User: The target is the phage tail tape measure protein from Enterococcus faecium.
Target sequence: ASESAEGMKYLAMAGFKTNQIIASMPGLLDLAKAGATDLGATSDIASDILSGFGMKPEQMSRVSDVLTATFTTANTNLTMLGETMKYVAPVARQAGMSLEETAAMAGLLGNVGINSSQAGTTLRAMVSRLAAPTGAAAKT
Starting minibinder: SSEEEKKVAEEAIEVGEELTEEVKNGASKKRRKAALRFLVLMLILAFRIRNLGDPKLKKVLKRLEKAAKNLKKALKAAQ

Backbone model:
Amino acid sequence: ASESAEGMKYLAMAGFKTNQIIASMPGLLDLAKAGATDLGATSDIASDILSGFGMKPEQMSRVSDVLTATFTTANTNLTMLGETMKYVAPVARQAGMSLEETAAMAGLLGNVGINSSQAGTTLRAMVSRLAAPTGAAAKT
Amino acid sequence: SSEEEKKVAEEAIEVGEELTEEVKNGASKKRRKAALRFLVLMLILAFRIRNLGDPKLKKVLKRLEKAAKNLKKALKAAQ
């Protein structure tokens, strides 16, 4: 089957209606090209991430844009980033983390082993933000 | 280098273990949410290290996965 048909098949199996599939395809095509990954695999990854974060099909362009943007700022690839996001999405959702926050964390941690000073700084910043005491009202 | 991954993993383990004790000792709802966000960090780091497949990191990976599992268990029990 053609790559476009395979991508549409995965979205249909995930419950997307025809108009939602058509609206999703441009961003998924861009993501697949940027990640050097076939469209079927790309669509599968993106739809699983969407579902894991409890996002509606209309937000697929948001998913594809976030994943694409992450490649421009992190040393990772689409397959590794996608599988990471799929793996953690349910817990990240429970933690009140947005798609964008989770992708940013995955991208920054993807640099571990390349620049130890930057990786250590990133980890300490995240620990400080997560460990900071607060008696003030805050959203969850 | 594998030493950099090991160092970051060991820091994450230490913080995760501290958070686990805080949760077990009655951390506030806000503090438990922060711990859950740190659990996400631990899971992402573990996933990265596992995919590197570096045998030098095998022991620290196992420790990290166990620390993450313990934190998750403590958070679930506190609900």

Reply: All structures and binding effects discussed here are computed predictions, not measurements.

User: Binder V40, in the second helix, sits against target V88, V91, A92 and M97. How is V40W expected to bind relative to the starting baseline?

Reply: Likely worse. The model cannot place this variant reliably on the target. Valine probably fills this hydrophobic pocket already, leaving no room for tryptophan.

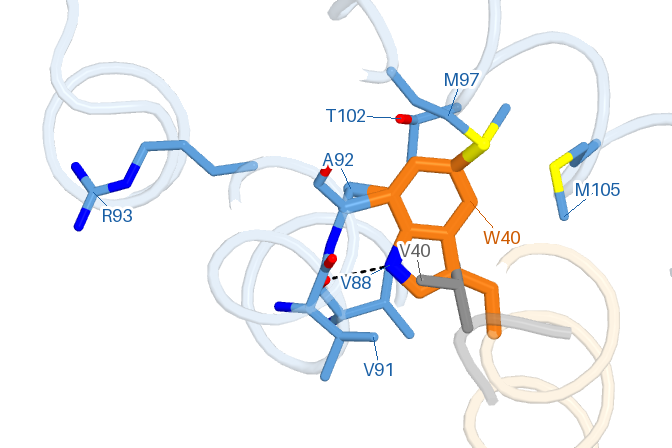
V40W near target V88, V91, A92 and M97, with the old side chain gray, the new one orange and target residues blue. Only one of the repeated predictions is pictured each time, with dashes for its possible hydrogen bonds; a bond that most other predictions lack is treated as absent in the text.

User: Binder E4 touches target S116, and binder F47 lies on target E83, T84 and Y87. Would E4Q with F47W make binding worse or better?

Reply: Worse, by prediction, with no dependable docking. The lost charge or the larger ring could be responsible; the pair cannot tell us which.

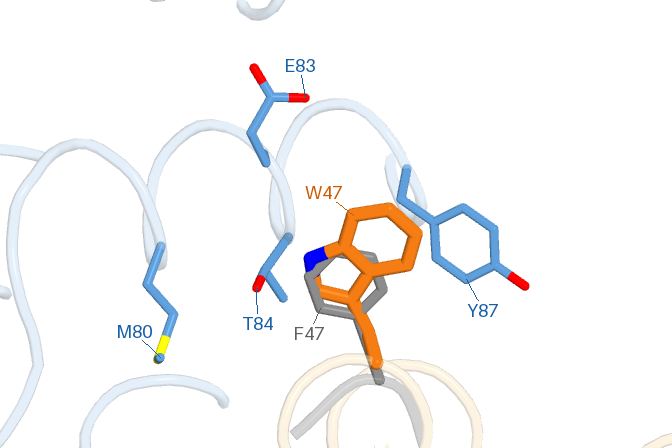
F47W near target M80, E83, T84 and Y87.

User: Binder V8 touches target V112, and binder L43 meets target Y87 and V91. What is the predicted consequence of V8M with L43W?

Reply: Decline. The binding arrangement becomes uncertain. Both swaps add bulk, so crowding is plausible at either site.

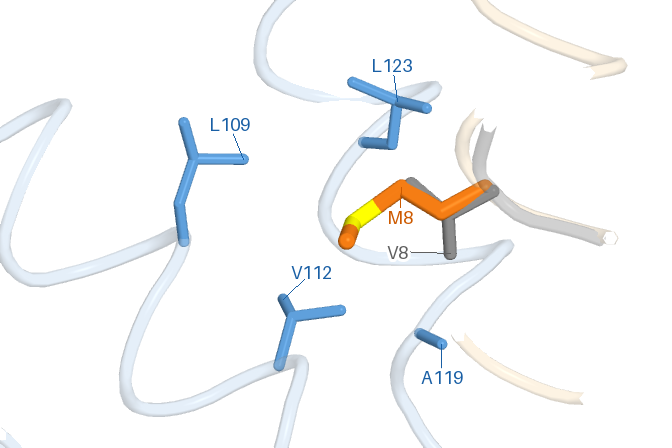
V8M near target L109, V112, A119 and L123.

User: Which way does predicted binding move with V40F, at the valine contacting target V88, V91, A92 and M97?

Reply: Downward, again without a trustworthy complex. Two aromatic replacements now fare worse, suggesting that this pocket suits a compact side chain.

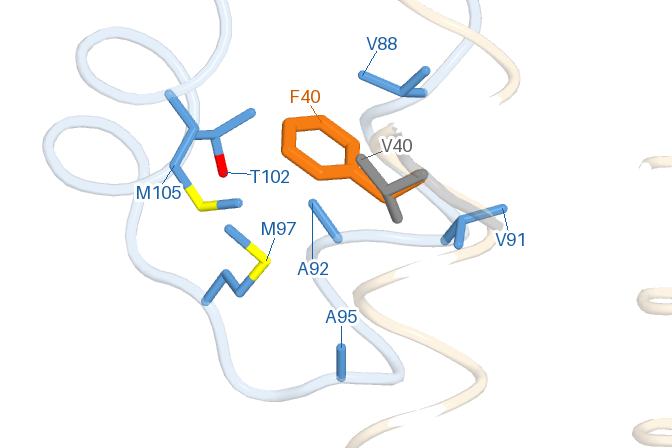
V40F near target V88, V91, A92 and M97.

User: Binder I44 nestles among target T84, V88, M105, A106 and L109. What is the expected outcome of I44Y?

Reply: Likely impaired relative to the baseline, and its position on the target is unresolved. Tyrosine probably overfills this mostly nonpolar site and may bury an unpaired hydroxyl.

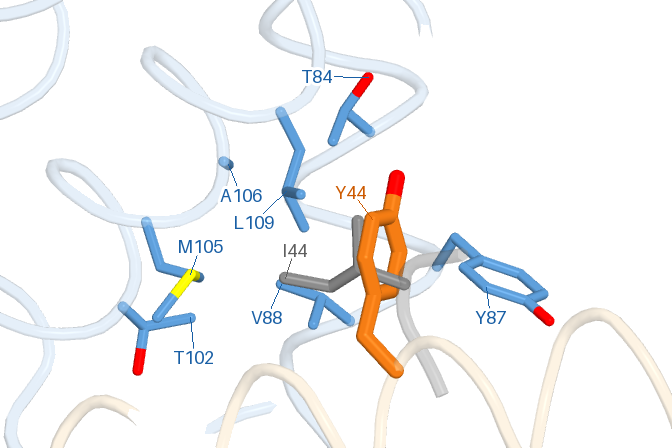
I44Y near target T84, V88, M105, A106 and L109.

User: Binder E5, early in the first helix, rests on target V112. Would E5P hurt or help?

Reply: It is predicted to help, and becomes the baseline. Proline keeps the V112 contact. Binder L52 gains a contact with target G113, while binder S1 loses its backbone hydrogen bond there. Proline is often tolerated in a helix's first turn, and its nonpolar ring may suit valine better than glutamate does.

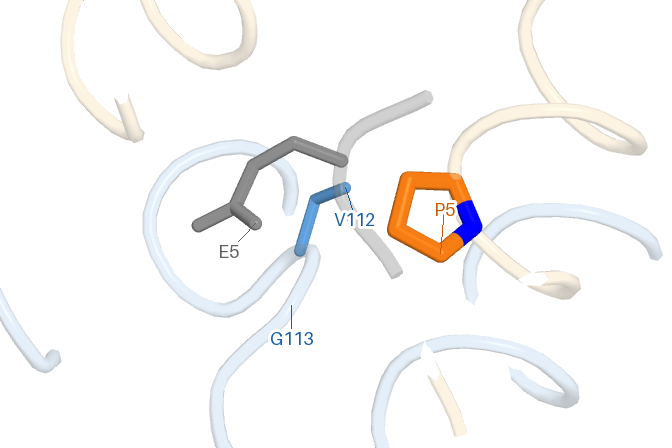
E5P near target V112 and G113.

User: Binder R37 touches target A95 and M97 and forms a salt bridge with target E101. How would you sum up the predicted effect of R37L?

Reply: A steep decline, with no reliable fit to the target. Leucine has neither arginine's reach nor its charge, so losing the salt bridge is a likely contributor.

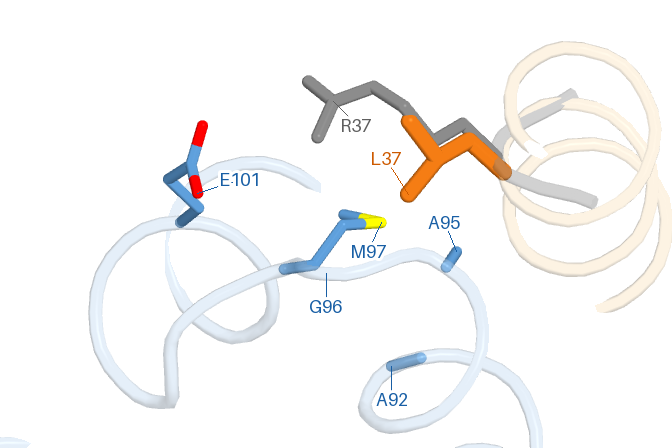
R37L, laid onto the earlier design's pose, near target A95, M97 and E101.

User: Binder A34, in the second helix, has no steady target contact. In which direction does A34R shift binding?

Reply: Upward, in the prediction, so it joins the baseline. Arginine reaches target P133, apparently extending the interface to a loop too distant for alanine.

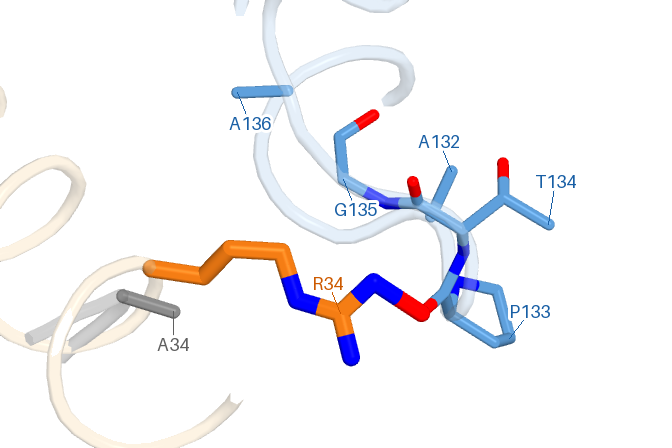
A34R near target A132, P133 and T134.

User: Binder V8 now touches target L123, and binder L45 touches target V112. How should V8I with L45V compare with the baseline?

Reply: Binding is likely impaired. I8 meets target V112, S116 and A119, while V45 and binder L41 meet target L109. Binder K33 loses target A95, and binder R48 loses its packing and hydrogen bond with target V112. These small swaps seem to rearrange the fit, though neither can be blamed alone.

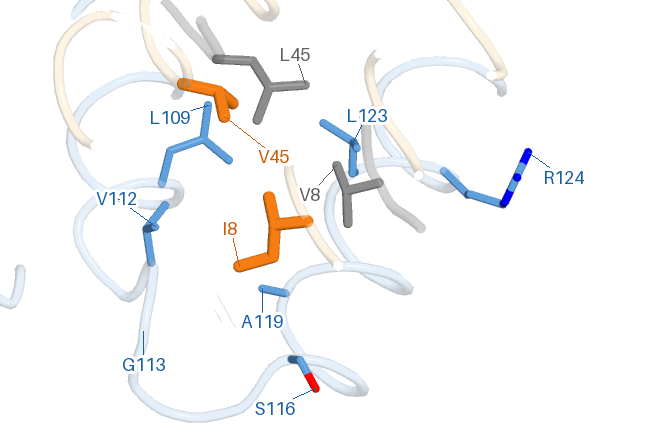
V8I and L45V near target L109, V112, S116 and L123.

User: Binder R34 rests on target P133. Would R34M be worse or better?

Reply: Far worse, as modelled. Methionine contacts target L130 instead. A long, flexible chain seems insufficient, so arginine's charged, hydrogen-bonding tip may matter.

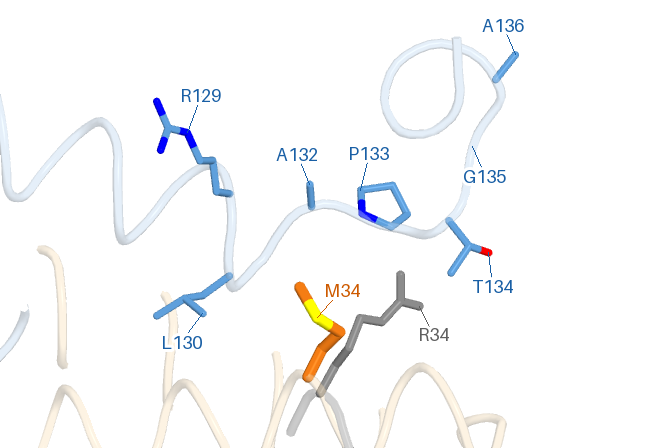
R34M near target R129, L130 and P133.

User: Binder E4 currently lies against target G120. What verdict describes the predicted effect of E4S?

Reply: Decline. Serine touches target S116 instead. Glutamate's length or charge may help seat this end of the helix.

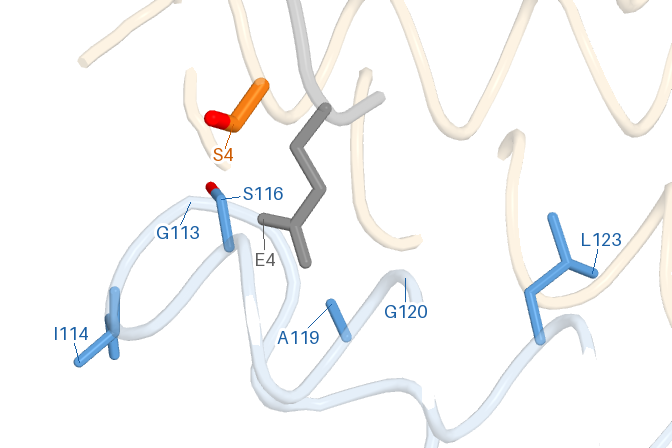
E4S near target S116, A119 and G120.

User: Binder R37 touches target M97 and pairs with target E101, while binder F47 covers target E83 and T84. Where does R37L with F47Y take predicted binding?

Reply: Sharply downward, with no convincing placement. R37L alone gives a large drop on an earlier baseline and could explain this one, leaving tyrosine's effect unknown.

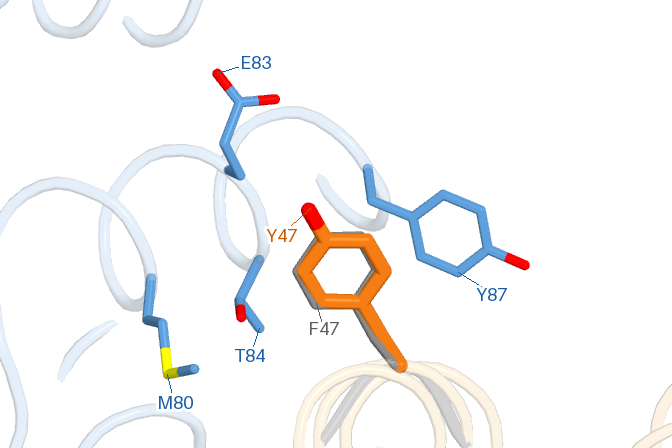
F47Y near target M80, E83, T84 and Y87.

User: Binder R34 contacts target P133, and binder L52 contacts target G113. What is expected from R34Q with L52S?

Reply: Binding is likely much impaired. Q34 only grazes target L130 and A132, S52 has no lasting contact, and binder R48 no longer packs against target V112. This fits a preference for arginine at 34, but losing the leucine may also contribute.

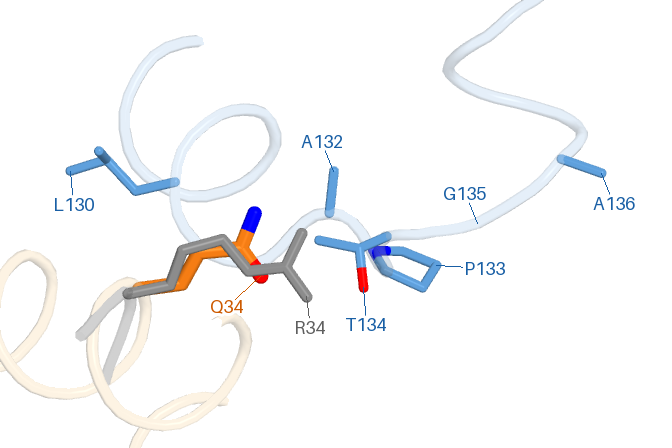
R34Q near target L130, A132 and P133.

User: Binder F38 sits on target V127 and L130. Would F38M weaken or strengthen binding?

Reply: It is predicted to strengthen it, and is carried forward. Methionine keeps both contacts. Binder V15 and L45 pick up target V127 and L109 respectively, while binder R48 loses its packing on target V112. A flexible chain may let both helices settle better than a rigid ring does.

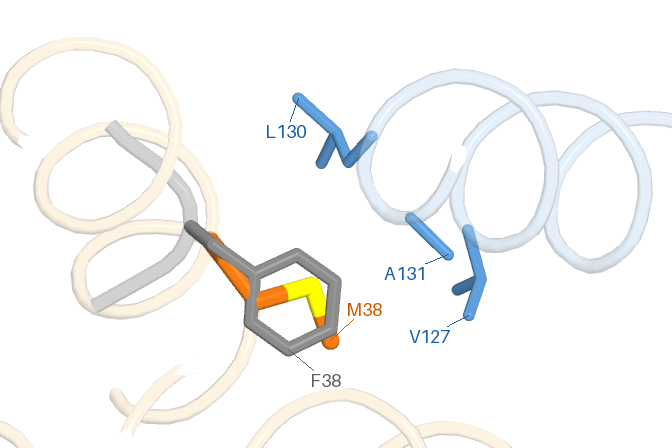
F38M near target V127, L130 and A131.

User: Binder A12 only brushes target V127. What change is predicted for A12S?

Reply: None to speak of, so the baseline stays. Serine is just as marginal, which probably explains it. A salt bridge appears between binder E11 and target R124 without a clear benefit.

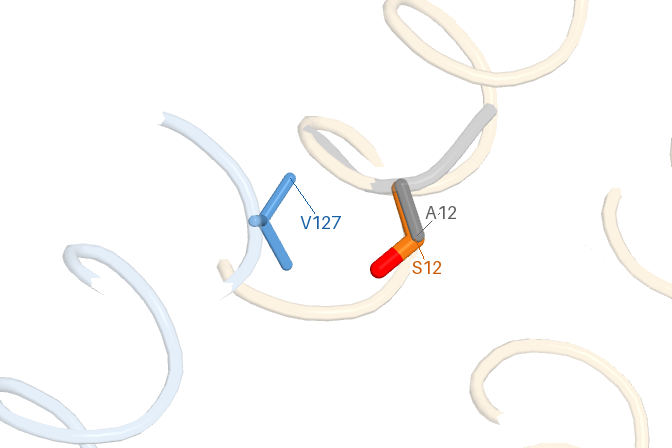
A12S near target V127.

User: Binder L36 lies against target Q94 and A95. Which way does L36M move binding?

Reply: Downward, by prediction. Methionine keeps both neighbors and adds target V91, and binder R48 regains target V112. The contacts do not explain the drop.

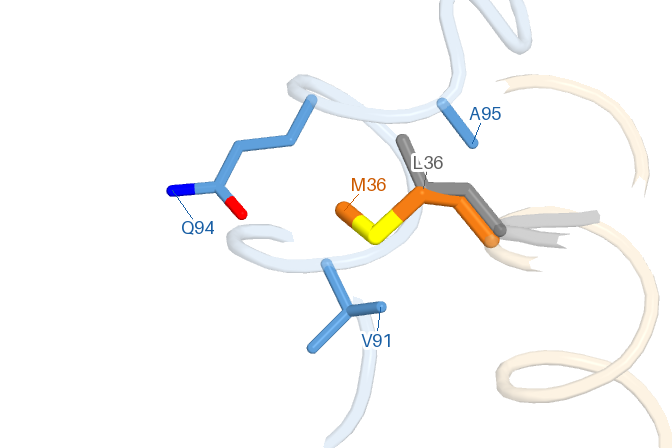
L36M near target V91, Q94 and A95.

User: Binder E11 leans on target R124. Binder R48 touches target G110 and hydrogen-bonds to the backbone of G110 and V112. What is expected from E11D with R48V?

Reply: Binding is likely improved, and both swaps enter the baseline. D11 forms a salt bridge with R124, and V48 packs against target M80 and L109. Binder E4 moves from target G120 to N115 and S117, and binder L41 loses target M126. Charge pairing and hydrophobic packing may each help, but their shares are unknown.

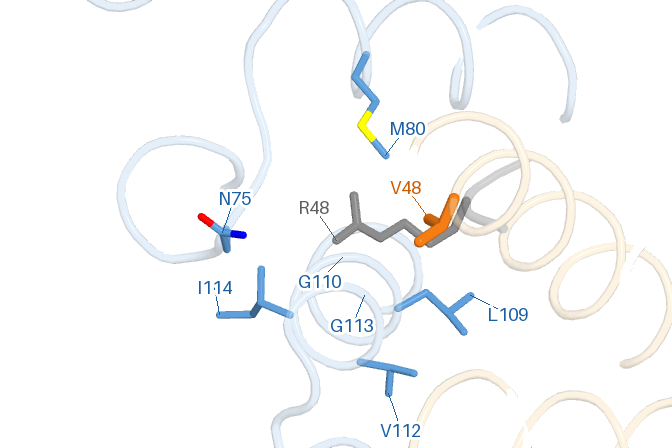
R48V near target M80, L109, G110 and V112.

User: Binder E18 has only a glancing contact with target A131. Would E18D be worse or better?

Reply: Neither, in the prediction, and the baseline stays. The shorter aspartate has no steady target contact, but there is probably little to lose here.

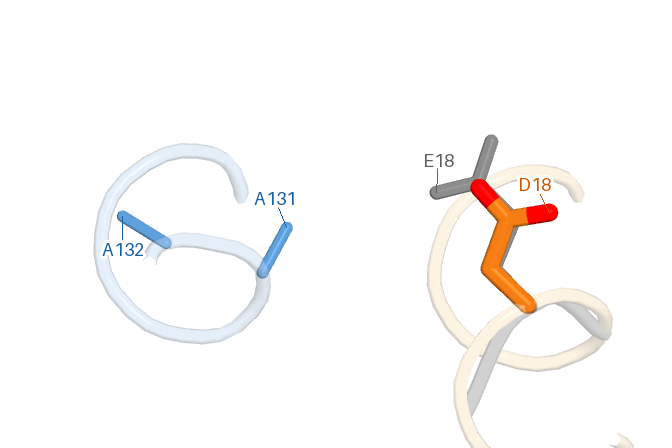
E18D near target A131 and A132.

User: Which design comes out best overall?

Reply: The one carrying E5P, E11D, A34R, F38M and R48V. It is predicted to bind far better than the start, with a confidently modelled interface.
Final sequence: SSEEPKKVAEDAIEVGEELTEEVKNGASKKRRKRALRMLVLMLILAFVIRNLGDPKLKKVLKRLEKAAKNLKKALKAAQ

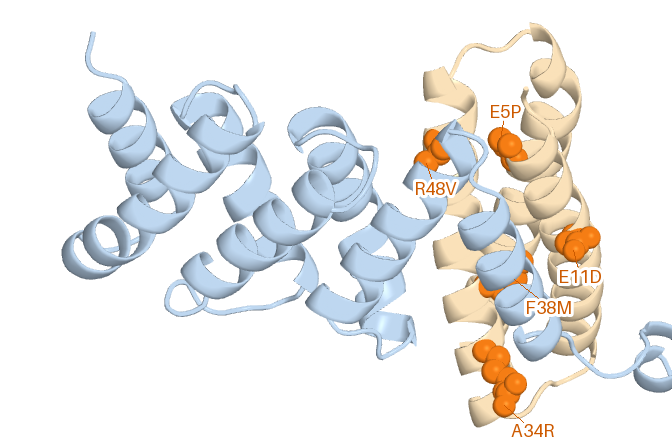
The final complex, with the target pale blue, the binder pale orange and side chains differing from the start as orange spheres.

User: What does this target want from a binder?

Reply: The predictions favor a closely fitted hydrophobic face on the binder's second helix. Binder V40 fits among target V88, V91, A92 and M97, and binder I44 among target T84, V88, M105, A106 and L109. Binder L36, L43, L45 and F47 extend that face. Flexible methionine is preferred to phenylalanine at 38, against target V127 and L130.

They also favor arginine at binder 34, by the target's R129 to P133 stretch, and at 37, by target M97, although the latter's salt bridge with target E101 is absent from the final model. On the first helix, proline at 5 suits target V112, and glutamate beats serine at 4. Binder D11, facing target R124, and binder V48, against target M80 and L109, are supported only as a pair.

Binder positions 12 and 18 appear to tolerate conservative swaps. The predictions argue against aromatic bulk at 40 or 44, methionine at 36, and giving up the arginine at 34 or 37.